# Exploring a minibinder for YnfN, replacement by replacement

The target is protein YnfN from Enterobacteriaceae.

Target sequence: MRKLIVFFNGNDPYLIEVGEHLDSLRLEYPDTTNIDLQIMSFLYPGRDIIEECFFASDRQLDEREIIQAREMLY

Starting binder sequence: MLVVPFISKDGHLRAVAIDLEKDTFHGVYDADAEDDEEDIAALERLGRRELRGNPRGRRLFREAIRRLRARQ

Modelled complex:
């Protein structure tokens, strides 16, 4: 199982667990249209080691947003 | 966000994410998942348990389940 941060539809980001080999998620907007989001990775500088952090987003994120979400959710 | 996560026997994710502040919900699926009634019923049972004592969350969750069933 792999932790995944989801950024979708302007909602606050949230955490889910997914299978480790999953490449994409399907999400449904309130108007019932679907989008497939690619699961991406980010190298988070942890205290002792660099950690791989996974996320999916329907918008362009800067690095600070991903770091902030990780620190809030982990 | 409240998340009701369910992983089917075949390992496929079916989850519902609920935002009580915005009074909205959305489904979250792996892209290869197919809905079947056994999985939807299992998700429904899980959500009823997880949202016990949360009538607004339960209302949104029931609508999410209704939408899933309507797609079949």
């Amino acid at each position: 199982m792999r932790k995944l941060i989801v950024f979708f539809n302007g909602n606050d980001p949230y955490l889910i667990e997914v299978g480790e080999h999953l490449d994409s998620l399907r999400l449904e907007y309130p108007d019932t249209t679907n989008i497939d989001l690619q699961i991406m990775s980010f190298l988070y500088p942890g205290r002792d080691i660099i950690e791989e952090c996974f996320f999916a987003s329907d918008r362009q994120l800067d690095e600070r947003e991903i770091i902030q979400a990780r620190e809030m959710l982990y | 966000m409240l998340v009701v996560p369910f992983i089917s026997k075949d390992g496929h994710l079916r989850a519902v994410a609920i935002d009580l502040e915005k009074d909205t919900f959305h489904g979250v699926y792996d892209a290869d998942a197919e809905d079947d009634e056994e999985d939807i019923a299992a998700l429904e049972r899980l959500g009823r348990r997880e949202l016990r004592g949360n009538p607004r969350g339960r209302r949104l969750f029931r609508e999410a389940i209704r939408r899933l069933r309507a797609r079949q």

Every structure and binding effect described here is a computational prediction, not a measurement.

## 1. Met1Trp

After Met1Trp, how well does the binder bind?

Result: Far less well, by prediction, than its parent, the best design so far. The binder's Met1 sits in a loop against target Asn11 and Tyr14. With tryptophan there, no reliable binding pose emerges, perhaps because the rigid ring cannot fit where flexible methionine does. The starting design remains the parent.

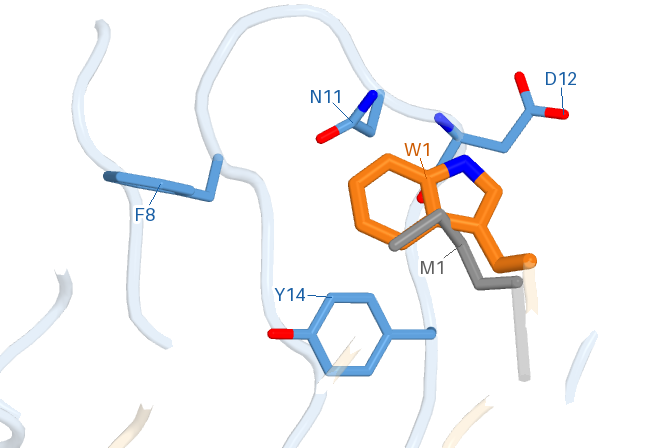
Met1Trp laid onto the parent's pose, with the old side chain gray, the new one orange, and target Phe8, Asn11, Asp12 and Tyr14 blue. In every panel, a dashed line is a polar contact in that particular model; the text goes by what most predictions agree on, which may be fewer bonds.

## 2. Ala17Pro

Is Ala17Pro a favorable change for binding?

Result: No, it is predicted to be highly unfavorable. Ala17, in the binder's second strand, rests against target Tyr14, and the variant has no convincing placement. Proline lacks a backbone NH and may distort the strand, on top of changing a small side chain's fit.

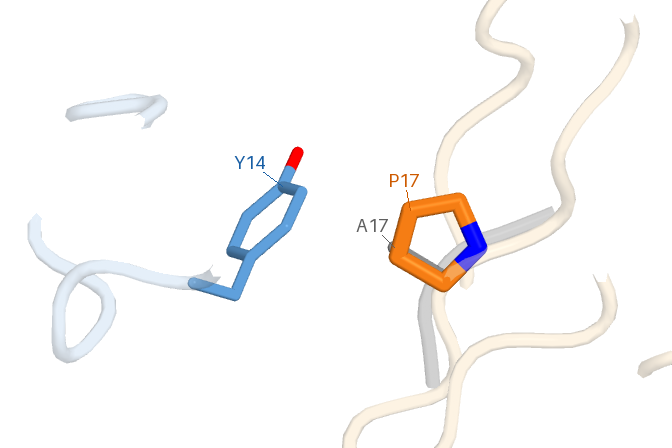
Ala17Pro beside target Tyr14.

## 3. Arg71Ala

How should Arg71Ala rank against the parent?

Result: About level in predicted binding, so it is not kept. Arg71, in the binder's second helix, only grazes target Glu28 and Asn34. Alanine makes no lasting contact, and binder Arg67 also loses its packing on target Thr32. These contacts seem to contribute little here.

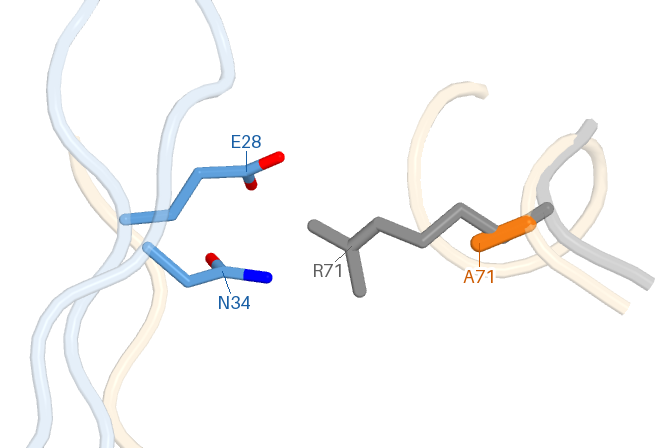
Arg71Ala near target Glu28 and Asn34.

## 4. Ala17Lys

Does Ala17Lys make the binder bind better?

Result: No, predicted binding is much worse. A long, charged side chain replaces the methyl group against target Tyr14, and the complex becomes uncertain. With both proline and lysine faring badly, this strand position may need something small that suits a sheet.

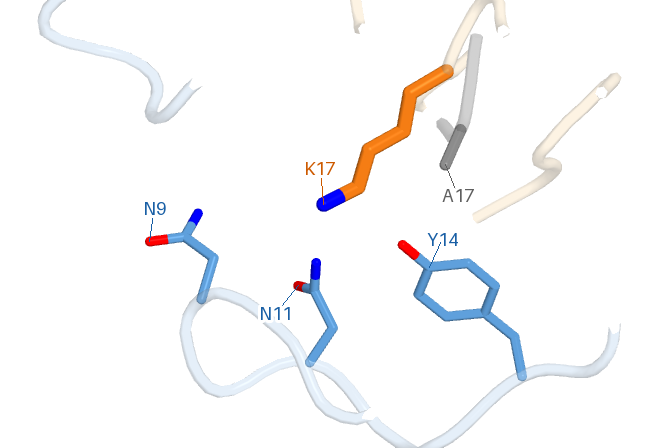
Ala17Lys with target Asn9, Asn11 and Tyr14.

## 5. Met1Gln

Is the Met1Gln variant going to bind worse?

Result: Yes, it is expected to bind far worse. Glutamine is close to methionine in size, yet the packing on target Asn11 and Tyr14 gives way to an unsettled pose. Bulk alone cannot explain both this and tryptophan, which suggests that being both flexible and nonpolar matters.

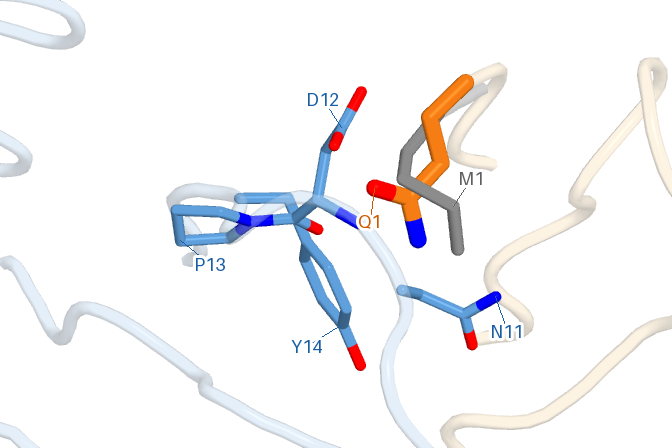
Met1Gln laid onto the parent's pose, with target Asn11, Asp12, Pro13 and Tyr14.

## 6. Gly27Asn

Would Gly27Asn make a stronger or a weaker candidate?

Result: Stronger, according to the prediction. Gly27, in the binder's third strand, pairs backbone to backbone with target Glu28. Asparagine keeps that pairing and adds side-chain hydrogen bonding to the same residue. This plausibly explains the gain, and replacing glycine may also steady the strand. The variant becomes the parent.

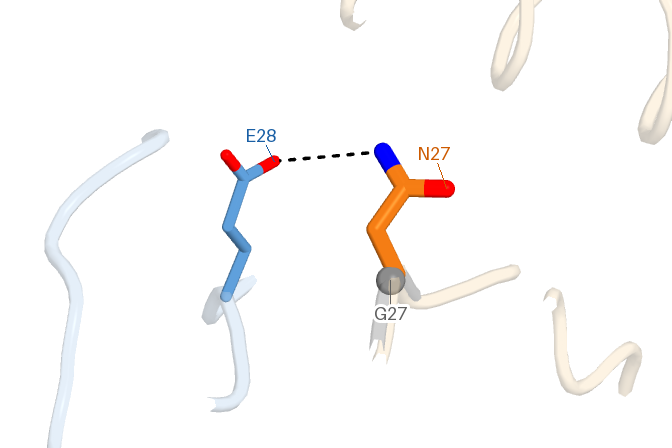
Gly27Asn beside target Glu28.

## 7. Tyr29Ile

How well does the binder bind after Tyr29Ile?

Result: Less well, as modelled, so tyrosine stays. At this third-strand position, both residues pair with the backbone of target Arg26 and pack against it, although binder Arg67 loses touch with target Thr32 in the variant. A flat ring may suit arginine better, but the local contacts do not settle the cause.

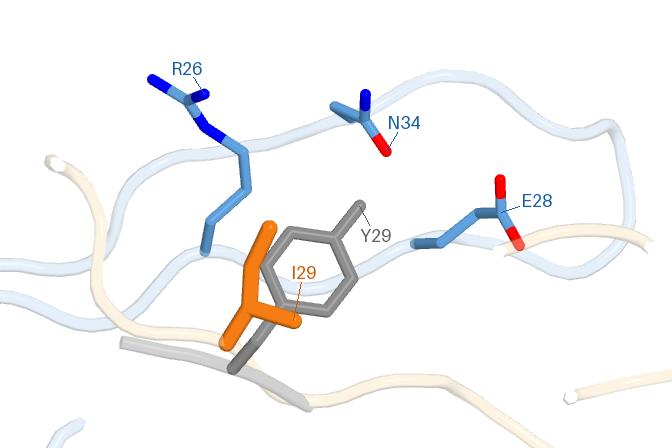
Tyr29Ile with target Arg26, Glu28 and Asn34.

## 8. Asp23Gly

Does Asp23Gly count as a favorable replacement?

Result: It is predicted to be neutral and is not carried forward. Neither residue holds a target contact from this spot in the third strand. Binder Asp19 loses its hydrogen bond to target Asn11, suggesting that this bond is dispensable.

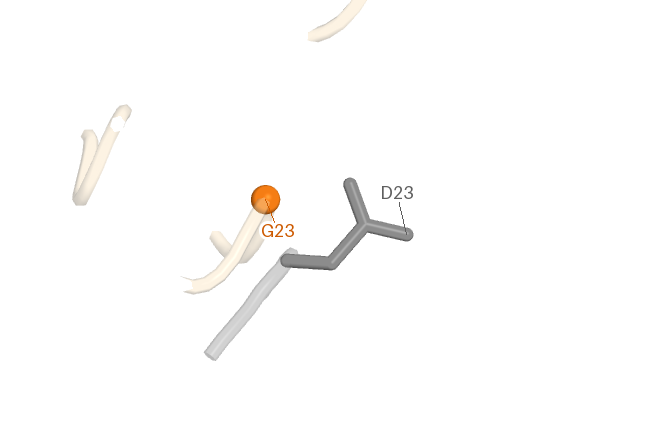
Asp23Gly, with no target residue close enough to draw.

## 9. Val3Ile + Val28Ile + Asn54Arg

Where does Val3Ile + Val28Ile + Asn54Arg rank against the parent?

Result: Below it in predicted binding, so the parent stands. In the first strand, binder Ile3 keeps target Tyr14 and adds Ile16. In the third, binder Ile28 keeps target Leu25 and Leu27 and adds Tyr14. Loop position 54 stays off the interface.

Meanwhile, binder Ala17 loses target Tyr14, and binder Asp19 loses target Asn11. The new packing may displace the old, but no single replacement can be blamed.

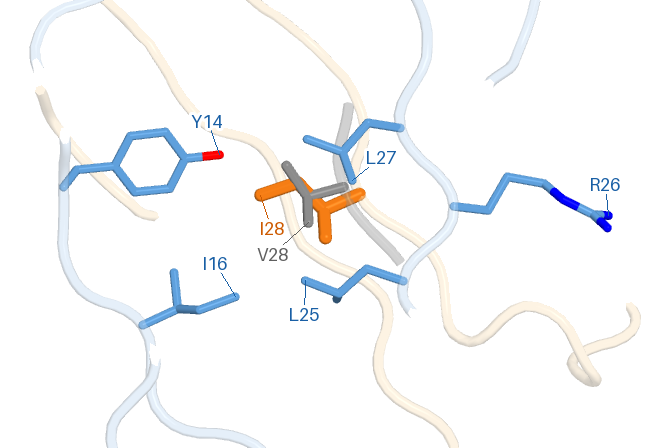
Val28Ile with target Tyr14, Ile16, Leu25, Arg26 and Leu27.

## 10. Met1Tyr + Ala31Arg + Arg67His

Does Met1Tyr + Ala31Arg + Arg67His improve binding?

Result: No, computed binding falls sharply, and no dependable pose remains. In the parent's loops, Met1 lies against target Asn11, Asp12 and Tyr14, and Ala31 against target Ser24. From the second helix, binder Arg67 forms a salt bridge with target Glu28, hydrogen bonds to the target backbone at Tyr29 and Pro30, and touches Thr32. Losing Met1 could be enough, given its earlier replacements, but the effects cannot be separated.

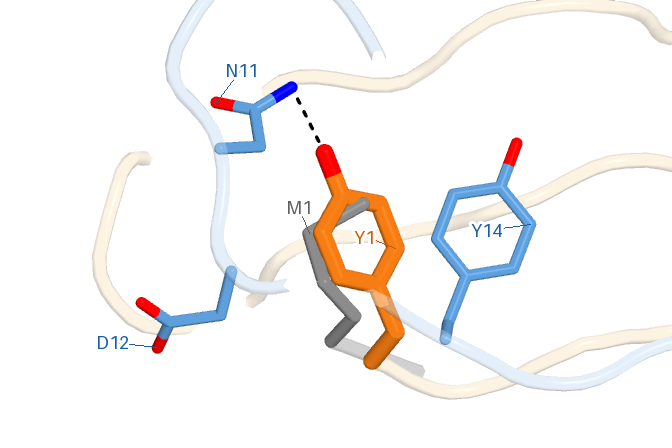
Met1Tyr with target Asn11, Asp12 and Tyr14.

## 11. Val3Phe + Leu13His + Asp19Tyr

Will Val3Phe + Leu13His + Asp19Tyr bind worse?

Result: Yes, far worse by prediction. The parent's Val3 packs against target Tyr14. In its second strand, Leu13 brushes target Ile16, Glu17, Val18 and Leu25, while Asp19 hydrogen bonds to target Asn11. The variant cannot be placed with confidence. The new rings may crowd this face of the sheet, though their individual roles are unknown.

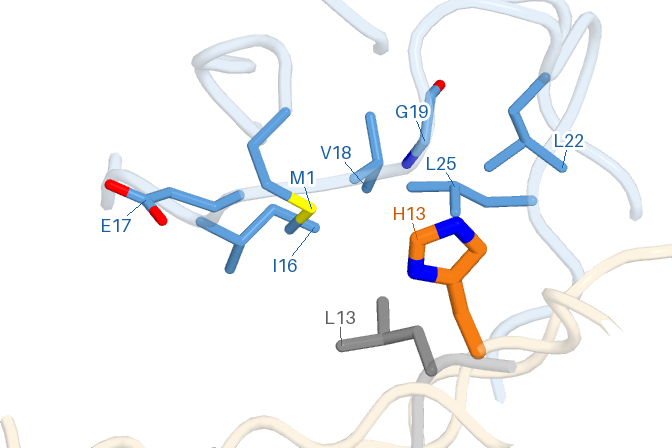
Leu13His near target residues including Ile16, Glu17, Val18 and Leu25.

## 12. Ala15Tyr + Lys22Ser + Tyr29Pro

Is Ala15Tyr + Lys22Ser + Tyr29Pro a stronger or a weaker candidate?

Result: Much weaker, as computed, with no clear docking arrangement. In the parent, second-strand Ala15 has no stable target contact, loop residue Lys22 bonds to the backbone of target Gly10, and Tyr29 pairs with target Arg26. Proline cannot donate a backbone hydrogen bond, which makes it a natural suspect, but it is not tested alone.

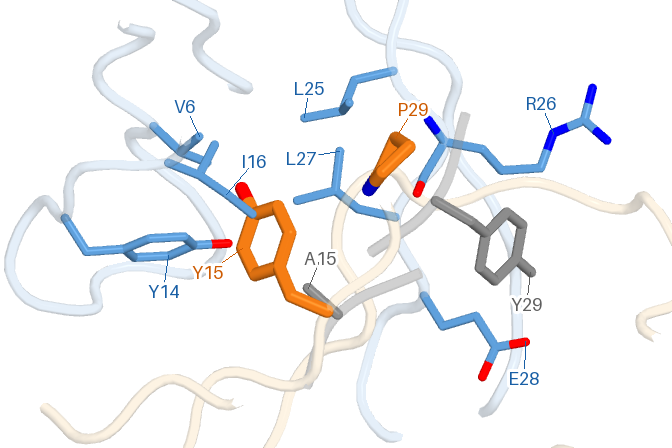
Tyr29Pro and Ala15Tyr laid onto the parent's pose, near target residues including Tyr14, Ile16 and Arg26.

## 13. Pro5Glu + Val28Ile + Asp30Glu

After Pro5Glu + Val28Ile + Asp30Glu, how well does the binder bind?

Result: Better, the prediction says, and this becomes the parent. Binder Pro5 has no steady contact from the first strand, whereas Glu5 lies against target Ile16 and Glu17 and hydrogen bonds to the latter's backbone. Binder Ile28 adds target Tyr14 to its contacts with Leu25 and Leu27. In the following loop, Glu30 keeps the contact with target Leu22, and binder Ala31 gains a backbone hydrogen bond to target Arg26.

Fuller hydrophobic packing and a strand freed of proline may both help, but the credit belongs to the set.

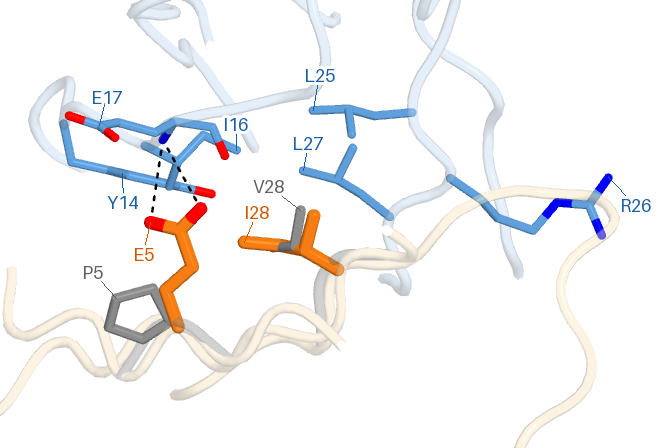
Val28Ile and Pro5Glu with target Tyr14, Ile16, Glu17, Leu25, Arg26 and Leu27.

## 14. Ala70Arg

Would Ala70Arg be favorable for binding?

Result: It is predicted to be neither favorable nor harmful, so alanine stays. Neither side chain engages the target consistently from this second-helix position, and the added charge apparently finds no partner there.

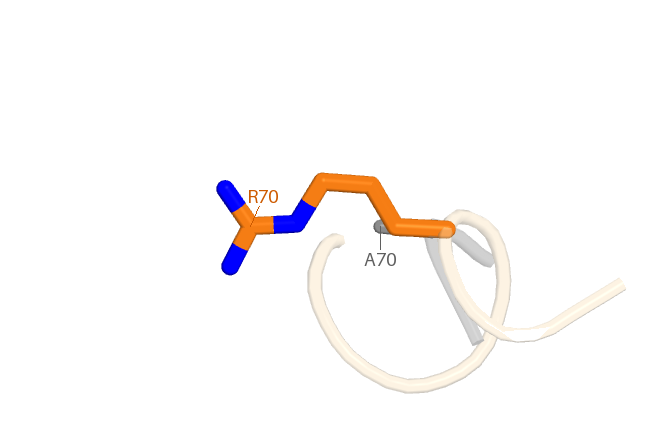
Ala70Arg, with no target residue within drawing range.

## 15. Leu43Phe

How does Leu43Phe rank against the parent?

Result: Above it in predicted binding, making it the new parent. Position 43, in the binder's first helix, has no steady target contact before or after. Elsewhere, binder Val3 gains packing on target Ile16, and binder His26 on target Leu27. Binder Ile7 leaves target Met1, and binder Asp19 and Lys22 lose their respective hydrogen bonds to target Asn11 and the Gly10 backbone.

The larger ring may repack the binder and shift its sheet toward the target's hydrophobic residues, though no direct contact explains the gain.

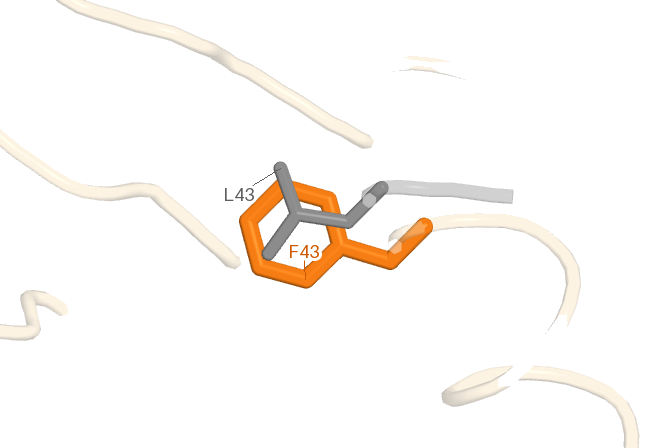
Leu43Phe, with no target residue near enough to show.

## 16. Val3Ile

Does Val3Ile alone make the binder bind better?

Result: No, predicted binding stays about the same, and valine is retained. Both side chains reach target Tyr14 and Ile16 from the first strand, while binder His26 loses target Leu27 in the variant. The slightly larger branched residue seems tolerated but finds no new partner.

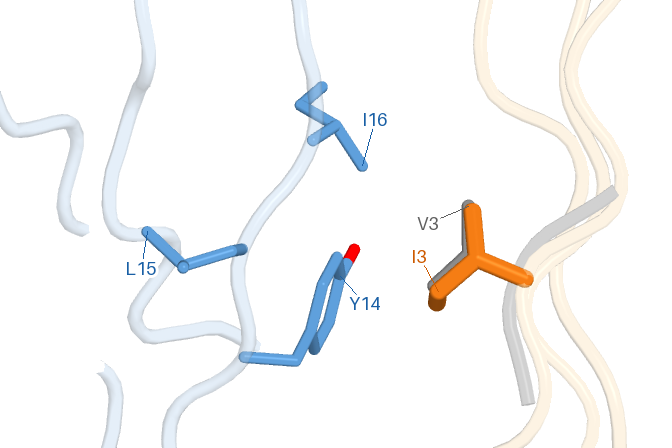
Val3Ile with target Tyr14, Leu15 and Ile16.

## 17. Ala15Gln + Asp19Arg + Ile28Met

Is Ala15Gln + Asp19Arg + Ile28Met going to bind worse?

Result: Yes, it is expected to bind much worse, and no trustworthy pose emerges. In the parent's second strand, Ala15 only skims target Ile16, as Asp19 does target Asn11. Binder Ile28 nestles among target Tyr14, Ile16, Leu25 and Leu27. Losing its branched shape could matter, as could crowding or charge reversal from the other replacements.

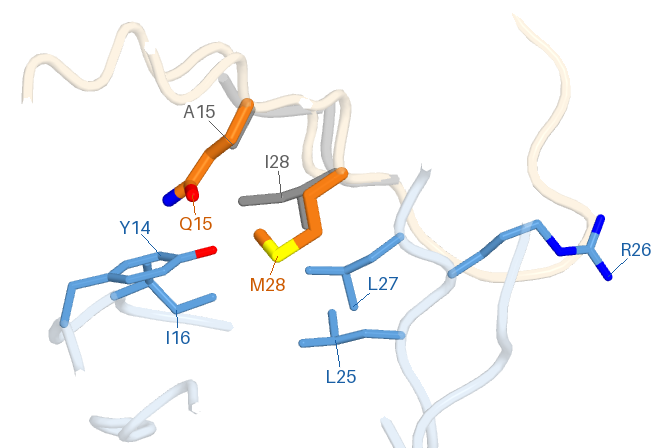
Ile28Met and Ala15Gln with target Tyr14, Ile16, Leu25, Arg26 and Leu27.

## The final design

Variant 15 is the best overall, carrying Pro5Glu + Gly27Asn + Val28Ile + Asp30Glu + Leu43Phe. It is predicted to bind far better than the starting design, with a confidently modelled interface.

Final sequence: MLVVEFISKDGHLRAVAIDLEKDTFHNIYEADAEDDEEDIAAFERLGRRELRGNPRGRRLFREAIRRLRARQ

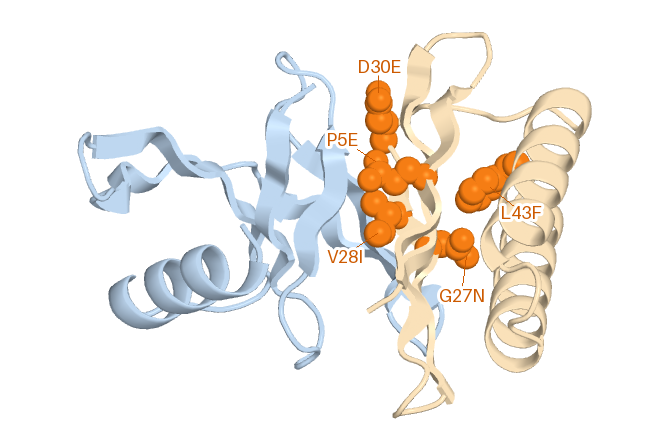
The final complex, with the target pale blue, the binder pale orange, and side chains that differ from the start as orange spheres.

## What YnfN wants from a binder

The predictions favor a binder strand that pairs with the target backbone at Arg26 and Glu28. Asparagine does better than glycine at binder position 27, where its side chain also bonds to target Glu28. Tyrosine does better than isoleucine at 29, and in the final design it lies on target Arg26 and bonds to Asn34.

They also favor close packing over target Phe8, Tyr14, Ile16, Leu25 and Leu27, with Tyr14 at the center. The binder supplies flexible Met1, valine or isoleucine at 3, small Ala17, hydrogen-bonding His26 and branched Ile28. Around this patch, binder Glu5 reaches the backbone of target Glu17 and binder Glu30 rests on target Leu22, though these glutamates and Ile28 are supported only as a set. Binder Arg67 and Arg71 form salt bridges with target Glu28, and binder Phe43 appears to help indirectly.

The predictions argue against bulky or polar replacements for binder Met1, and against proline or lysine at 17. Less certainly, since the evidence comes from combined replacements, they discourage proline in the pairing strand and several large new side chains on the binding face.